The target is a CopG family transcriptional regulator from Corynebacterium.

Target sequence: MSYQDLVAITPATVDLSVASESMAYGDEEGAVIDLLIEAQKSGELSSGMIEAALRCELDRPYIELVEELAREIPS

Starting nanobody, numbered sequentially along the chain: QVQLQESGGGLVQPGGSLRLSCAASGDFSGVNLVGWYRQAPGHQRELVAVKLRLPNAFYTESVKGRFTISRDNARKMVYLQMNSLKPEDTAVYYCNAYSKYTTGGITTRYEYWGQGTQVTVSS

Structure prediction before any mutation:
Amino acid sequence: MSYQDLVAITPATVDLSVASESMAYGDEEGAVIDLLIEAQKSGELSSGMIEAALRCELDRPYIELVEELAREIPS
Amino acid sequence: QVQLQESGGGLVQPGGSLRLSCAASGDFSGVNLVGWYRQAPGHQRELVAVKLRLPNAFYTESVKGRFTISRDNARKMVYLQMNSLKPEDTAVYYCNAYSKYTTGGITTRYEYWGQGTQVTVSS
């Protein structure tokens, strides 16, 4: 699972500009988190996006952030 | 390679404000994430706020709208502005940094922690 795979399931109304800039810096882990935060800002963060992000190769600090964001999705 | 030192903790009344500072030494340019965690007695350490390399920040729900994380790369400083403090904010606050270096195709990752600074909000 990659950042591009996560983008593919992300609603088109989510702003990709910050995540794309992180990718340009070579910070794919940061880009994954940026994408989730932008989806949350637009009210479109889903459990599907969280599950896809957790299947990316993320180091522990990024996994922790994904899990924190997951707790903020309504059950 | 990076050392972190917190300051600015103390005793405040509910509704008060504090600004925590975290001074970094060493190679701060490679730091991808900076953040603040807290731990109250009898509780596990919890994430408070994280500043990503670019404009985004994450805040745990209980502090949103009250706390602001910021990063000054030129001064090698991380800040946590804490407003409208509540008794449940009482904890030891830890500065944290995560860095990633790639040299010759090899990526090395480090996580750094400060010693902690006590924040007490007395009702």

Every structure and binding effect described here is predicted by computation, not measured.

## Candidate 1

In the starting design, the first baseline, Leu54 packs against target Val18, Glu21 and Ser22, Ala57 grazes target Ile37, and Phe58 rests on target Leu65, Glu68 and Leu69. How does Leu54Tyr/Ala57Pro/Phe58Tyr compare?

Result: It is predicted to bind worse. Tyr58 adds a hydrogen bond to target Glu72, but Tyr54 makes only glancing contact, Pro57 has no steady partner, and binder Asn56 loses its hydrogen bonds to target Asp34 and Lys41. CDR2 may be displaced, though no single substitution can be blamed.

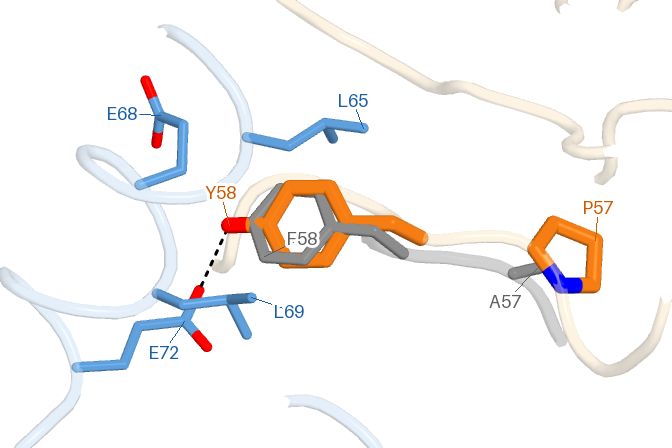
Phe58Tyr and Ala57Pro with target Leu65, Glu68, Leu69 and Glu72; old side chains are gray, new ones orange and target residues blue. Each close-up shows one of several predicted models, with close polar atoms joined by dashes; the description keeps to bonds found in a majority of the models.

## Candidate 2

Leu52, in CDR2, packs against target Ile33. What does Leu52Glu do?

Result: The calculation strongly disfavors it. Glu52 gives up that packing and lies near target Asp34, so a hydrophobic contact has probably been traded for charge repulsion.

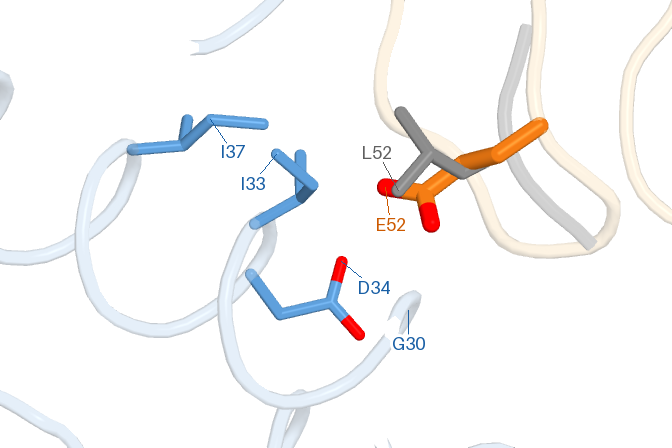
Leu52Glu with target Gly30, Ile33, Asp34 and Ile37.

## Candidate 3

Tyr59, in CDR2, only brushes target Glu72. How does Tyr59Arg fare?

Result: It scores below the baseline. Arg59 stays just as peripheral and forms no salt bridge, while binder Leu54 loses its packing on target Val18. The local contacts do not explain the decline.

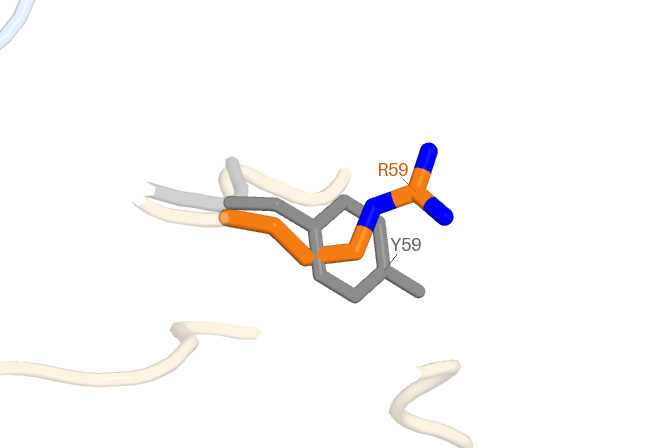
Tyr59Arg, with no target residue close enough to be drawn.

## Candidate 4

Asn56, in CDR2, hydrogen-bonds to target Asp34, Glu38 and Lys41 and packs on Ile37. What follows from Asn56Tyr?

Result: It is predicted to be severely damaging. Tyr56 lies against target Val18, Asp34, Ile37 and Glu38, but keeps only the hydrogen bond to Glu38. The extra packing seems a poor substitute for a compact polar group that engages Lys41.

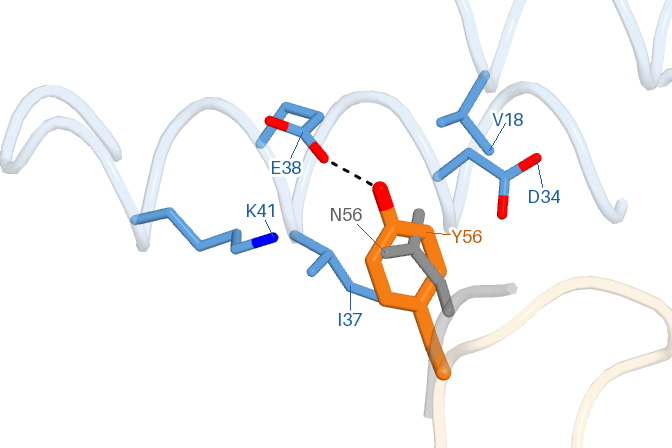
Asn56Tyr with target Val18, Asp34, Ile37, Glu38 and Lys41.

## Candidate 5

Arg53, in CDR2, leans on target Tyr25. What is the effect of Arg53Gly?

Result: The candidate is predicted to bind worse. Gly53 makes no steady contact with the target. Losing the side chain may matter, as may the flexibility that glycine brings to a loop.

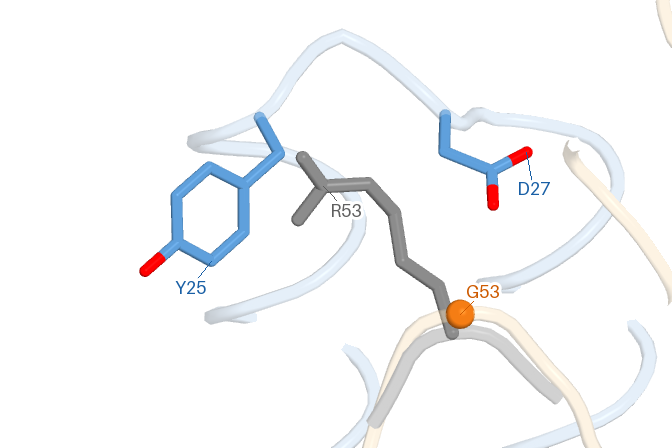
Arg53Gly with target Tyr25 and Asp27.

## Candidate 6

Asn32, in CDR1, makes faint contact with target Asp27 and Tyr62. How does Asn32Arg compare?

Result: It is predicted to be advantageous and becomes the baseline. Arg32 forms salt bridges with target Asp27 and Glu29. A long, positively charged side chain apparently reaches an acidic patch that asparagine left almost unused.

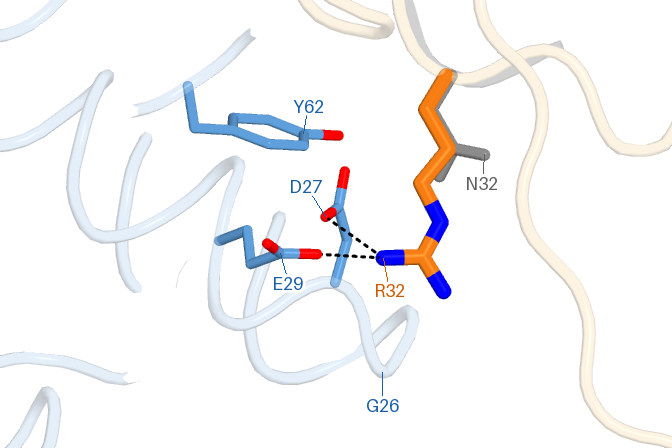
Asn32Arg with target Gly26, Asp27, Glu29 and Tyr62.

## Candidate 7

Besides Arg32 and its salt bridges, the baseline has Leu33 packed on target Tyr62 and Leu65. In CDR3, Tyr98 hydrogen-bonds to target Asp59 and lies against Asp59, Pro61 and Tyr62. What happens with Arg32Tyr/Leu33Phe/Tyr98Met?

Result: It scores far below the baseline. Tyr32 packs on target Tyr62, Phe33 on Pro61, and Met98 on Arg60 and Pro61. New polar contacts appear elsewhere, but probably cannot offset the lost salt bridges at position 32 and hydrogen bond at 98. The individual effects cannot be separated.

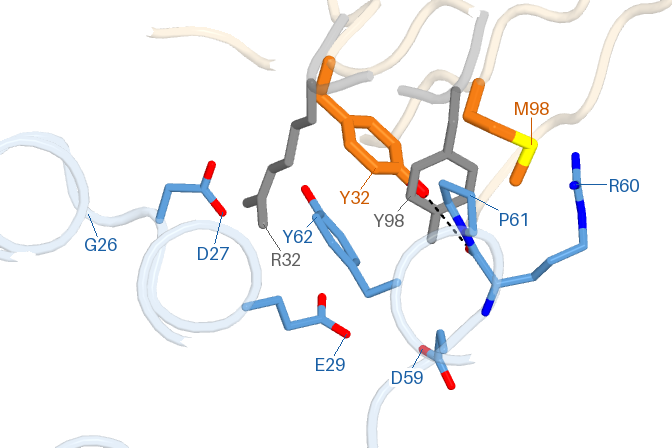
Tyr98Met and Arg32Tyr with target Gly26, Asp27, Glu29, Asp59, Arg60, Pro61 and Tyr62.

## Candidate 8

Binder Gly30, in CDR1, has no steady partner. Arg53 now only skims target Tyr25, and Ala57 grazes target Ile37. How does Gly30Ser/Arg53Leu/Ala57Lys fare?

Result: It is predicted to be tolerated, with no clear gain, so the baseline stays. Ser30 remains out of steady contact, Leu53 brushes target Asp27, and Lys57 grazes Ile37. These positions seem to contribute little directly in this baseline.

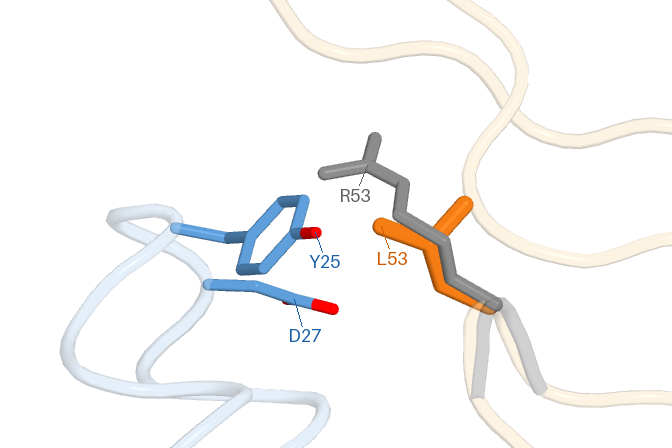
Arg53Leu with target Tyr25 and Asp27.

## Candidate 9

Arg53 and Tyr59 lightly touch target Tyr25 and Glu72, respectively, while Tyr98 engages target Asp59, Pro61 and Tyr62. What does Arg53Gly/Tyr59Leu/Tyr98Asp do?

Result: It is predicted to bind much worse. Gly53 loses contact, Leu59 stays peripheral, and Asp98 scarcely reaches target Pro61 and Tyr62. Both Tyr98's hydrogen bond and binder Lys100's salt bridge to target Asp59 disappear. Replacing the ring with a short acid is a plausible cause, but Arg53Gly was already disfavored alone.

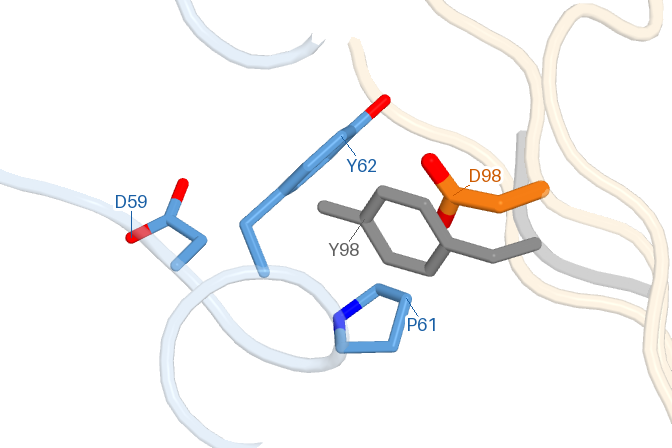
Tyr98Asp with target Asp59, Pro61 and Tyr62.

## Candidate 10

Ala57 sits at the edge of the interface, by target Ile37. What does Ala57Lys do alone?

Result: It scores level with the baseline and is not carried forward. Lys57 touches target Ile37 just as lightly and finds no acidic partner, which suggests that added positive charge does little unless it is well placed.

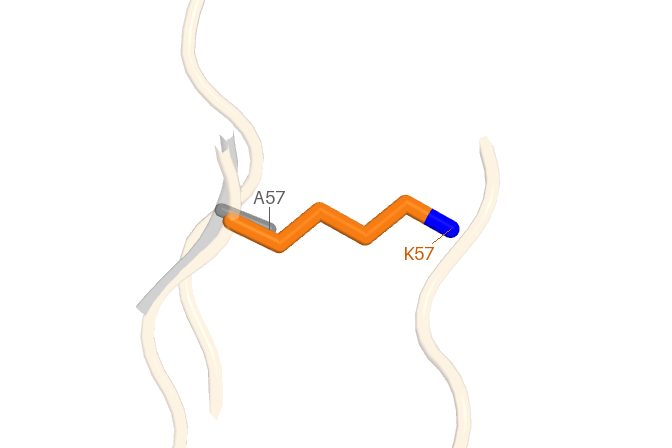
Ala57Lys, with no target residue near enough to be shown.

## Candidate 11

Leu33, in CDR1, packs against target Tyr62 and Leu65. How does Leu33Glu compare?

Result: It is heavily disfavored by the calculation. Glu33 packs on target Pro61 and Tyr62 and hydrogen-bonds to the latter, but leaves Leu65 and brings a negative charge near Asp27. Binder Tyr98 also loses its hydrogen bond to target Asp59. An acid probably suits neither the hydrophobic patch nor its acidic rim.

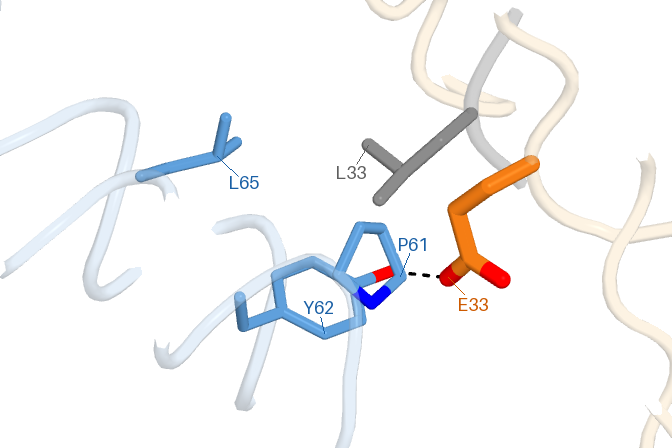
Leu33Glu with target Pro61, Tyr62 and Leu65.

## Candidate 12

Phe58, in CDR2, lies along a target helix at Leu65, Glu68, Leu69 and Glu72. What is the effect of Phe58Trp?

Result: The calculation finds it roughly neutral, and the baseline keeps Phe58. Trp58 retains the packing on target Leu65, Glu68 and Leu69 and hydrogen-bonds to Glu72. There seems to be room for a larger ring, while the hydrogen bond may gain little in competition with water.

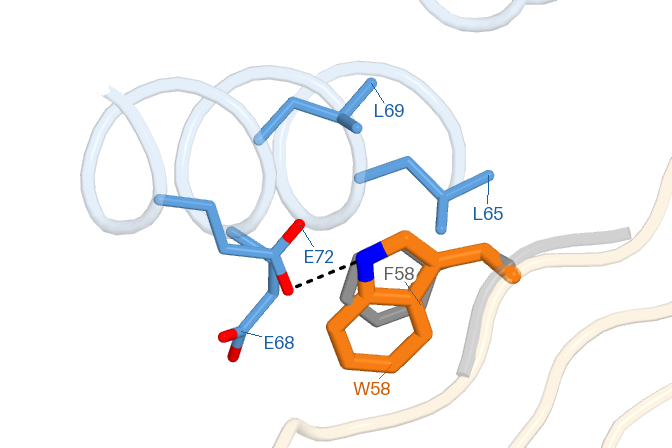
Phe58Trp with target Leu65, Glu68, Leu69 and Glu72.

## Candidate 13

Arg32 forms salt bridges with target Asp27 and Glu29. How does Arg32Lys fare?

Result: It is predicted to be damaging. Lys32 pairs only with target Asp27, and binder Leu54 loses packing on target Val18 and Glu21. Arginine's broad guanidinium group may fit this acidic patch better than lysine's single amino group, despite their equal charge.

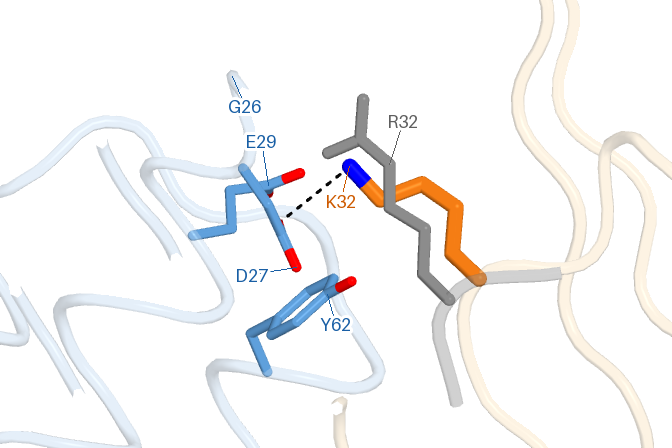
Arg32Lys with target Gly26, Asp27, Glu29 and Tyr62.

## Candidate 14

Leu33 sits against target Tyr62 and Leu65. What follows from Leu33Tyr?

Result: It scores below the baseline. Tyr33 keeps both contacts and adds target Pro61, while binder Leu52 loses its packing on target Gly30. Those shifts toward Pro61 and away from Gly30 also occur in neutral candidates, so the contacts give no clear explanation. The ring may simply be too bulky here.

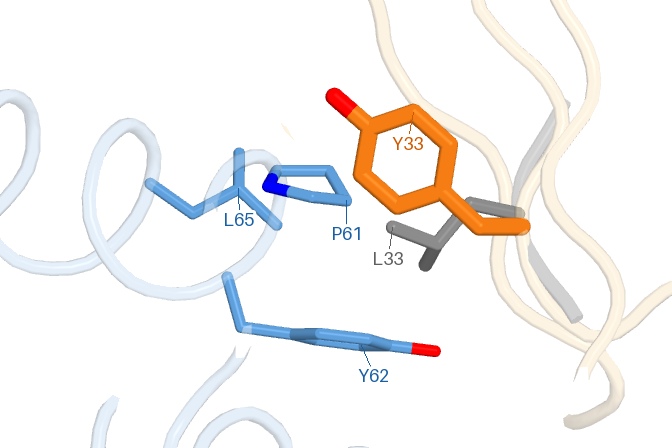
Leu33Tyr with target Pro61, Tyr62 and Leu65.

## Candidate 15

Leu52 packs on target Gly30 and Ile33, and Asn56 hydrogen-bonds to target Asp34, Glu38 and Lys41. In CDR3, Arg109 forms a salt bridge with target Asp59. How does Leu52Phe/Asn56Asp/Arg109Lys compare?

Result: It is predicted to bind far worse. Phe52 contacts target Ile33, Ile37 and Leu65, Asp56 pairs with Lys41 but lies near Glu38, and Lys109 keeps the Asp59 bridge. Binder Leu54 and Pro55 lose packing on target Ser22 and Val18, respectively. The larger ring might be shifting CDR2, though its effect is not isolated.

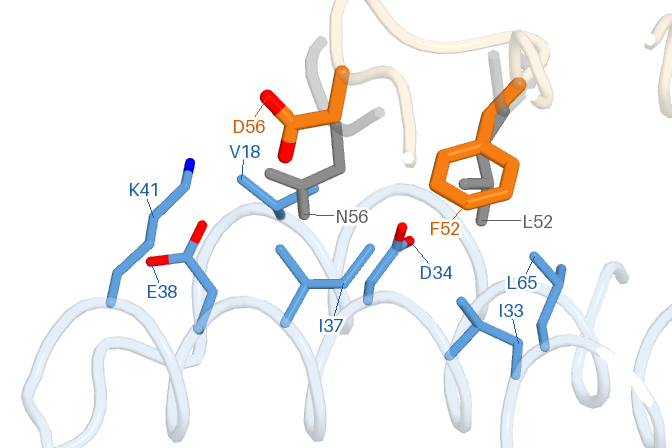
Asn56Asp and Leu52Phe with target Val18, Ile33, Asp34, Ile37, Glu38, Lys41 and Leu65.

## Candidate 16

Asn56 rests on target Ile37 amid its hydrogen bonds to Asp34, Glu38 and Lys41. What does Asn56Met do?

Result: The calculation disfavors it. Met56 packs on target Val18, Asp34, Ile37 and Glu38, without hydrogen bonds or contact with Lys41. As with tyrosine, broader packing apparently fails to replace the polar interactions.

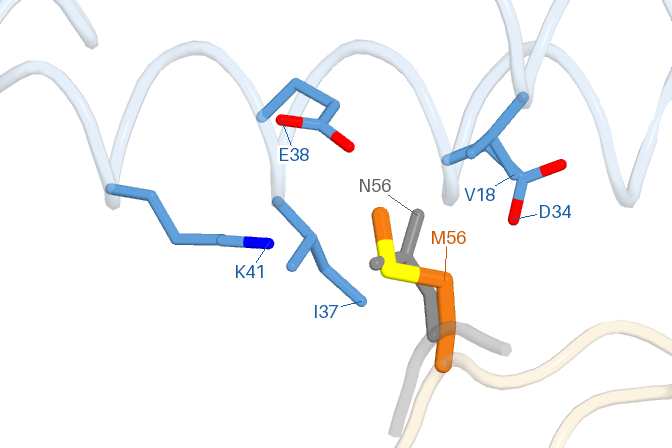
Asn56Met with target Val18, Asp34, Ile37, Glu38 and Lys41.

## Candidate 17

Leu54 packs on target Val18, Glu21, Ser22 and Tyr25, Asn56 hydrogen-bonds to target Asp34, Glu38 and Lys41, and Arg109 pairs with target Asp59. What happens with Leu54Asp/Asn56Asp/Arg109Ser?

Result: It is predicted to bind better and becomes the baseline. Asp54 and Ser109 only brush target Val18 and Asp59, respectively. Asp56 packs on target Ile37 and forms a salt bridge with Lys41, despite like charges nearby at Asp34 and Glu38. Binder Arg53 gains a hydrogen bond to target Ser22. CDR2 may have settled into a better arrangement, but the contacts explain the gain only partly. No substitution can take the credit, and Asn56Asp also appeared in the strongly disfavored candidate 15.

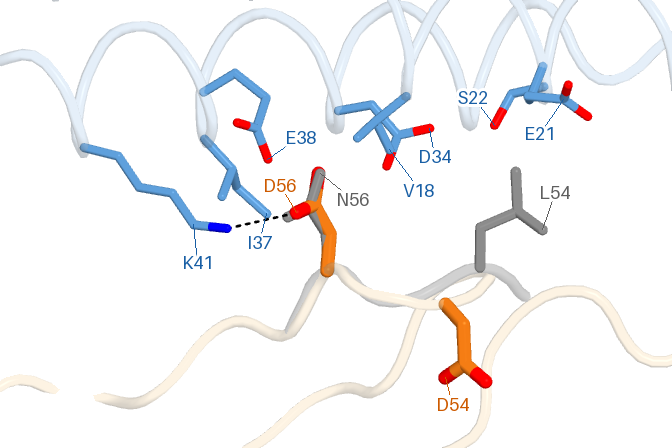
Asn56Asp and Leu54Asp with target Val18, Glu21, Ser22, Asp34, Ile37, Glu38 and Lys41.

## What the predictions favor

The best design overall is candidate 17, carrying Asn32Arg/Leu54Asp/Asn56Asp/Arg109Ser. It is predicted to bind far better than the starting nanobody, with a confidently modelled interface.

Final sequence: QVQLQESGGGLVQPGGSLRLSCAASGDFSGVRLVGWYRQAPGHQRELVAVKLRDPDAFYTESVKGRFTISRDNARKMVYLQMNSLKPEDTAVYYCNAYSKYTTGGITTSYEYWGQGTQVTVSS

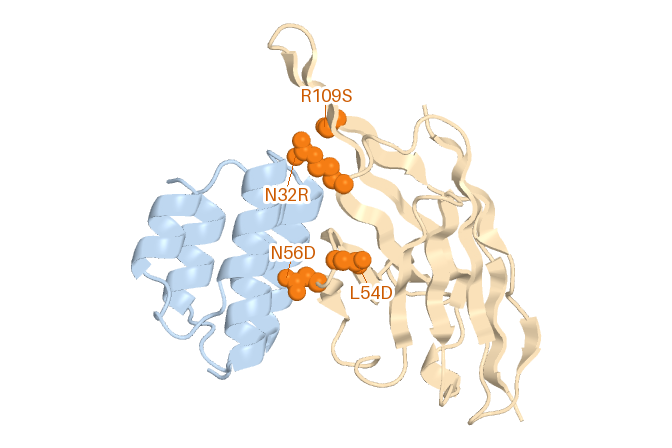
The final complex, with the target pale blue, the binder pale orange, and side chains that differ from the start as orange spheres.

The predictions favor hydrophobic contacts surrounded by well-placed polar groups. Binder positions 33 and 52 do best with leucine, facing target Pro61 and Tyr62, and target Ile33, respectively. Position 58 accepts phenylalanine or tryptophan over target Leu65 and Leu69. Tyr98 supplies both packing and a hydrogen bond to target Asp59, and both candidates that replaced it fared much worse, though each had other substitutions.

Position 32 favors arginine beside target Asp27; its bridge to Glu29 is absent from the final model. Position 56 favors a compact polar side chain that engages target Lys41: asparagine, or aspartate in the final combination. Binder Tyr37, Lys64, Lys100 and Glu111 also make polar contacts, with target Glu64, Glu72, Glu29/Asp59 and Arg60 respectively, but were never varied. Binder positions 30 and 57 look permissive, and Leu54 and Arg109 proved replaceable in combination.

The calculations argue against glutamate at binder positions 33 and 52, tyrosine at 33, large side chains at 56, glycine at 53, arginine at 59 and lysine in place of Arg32.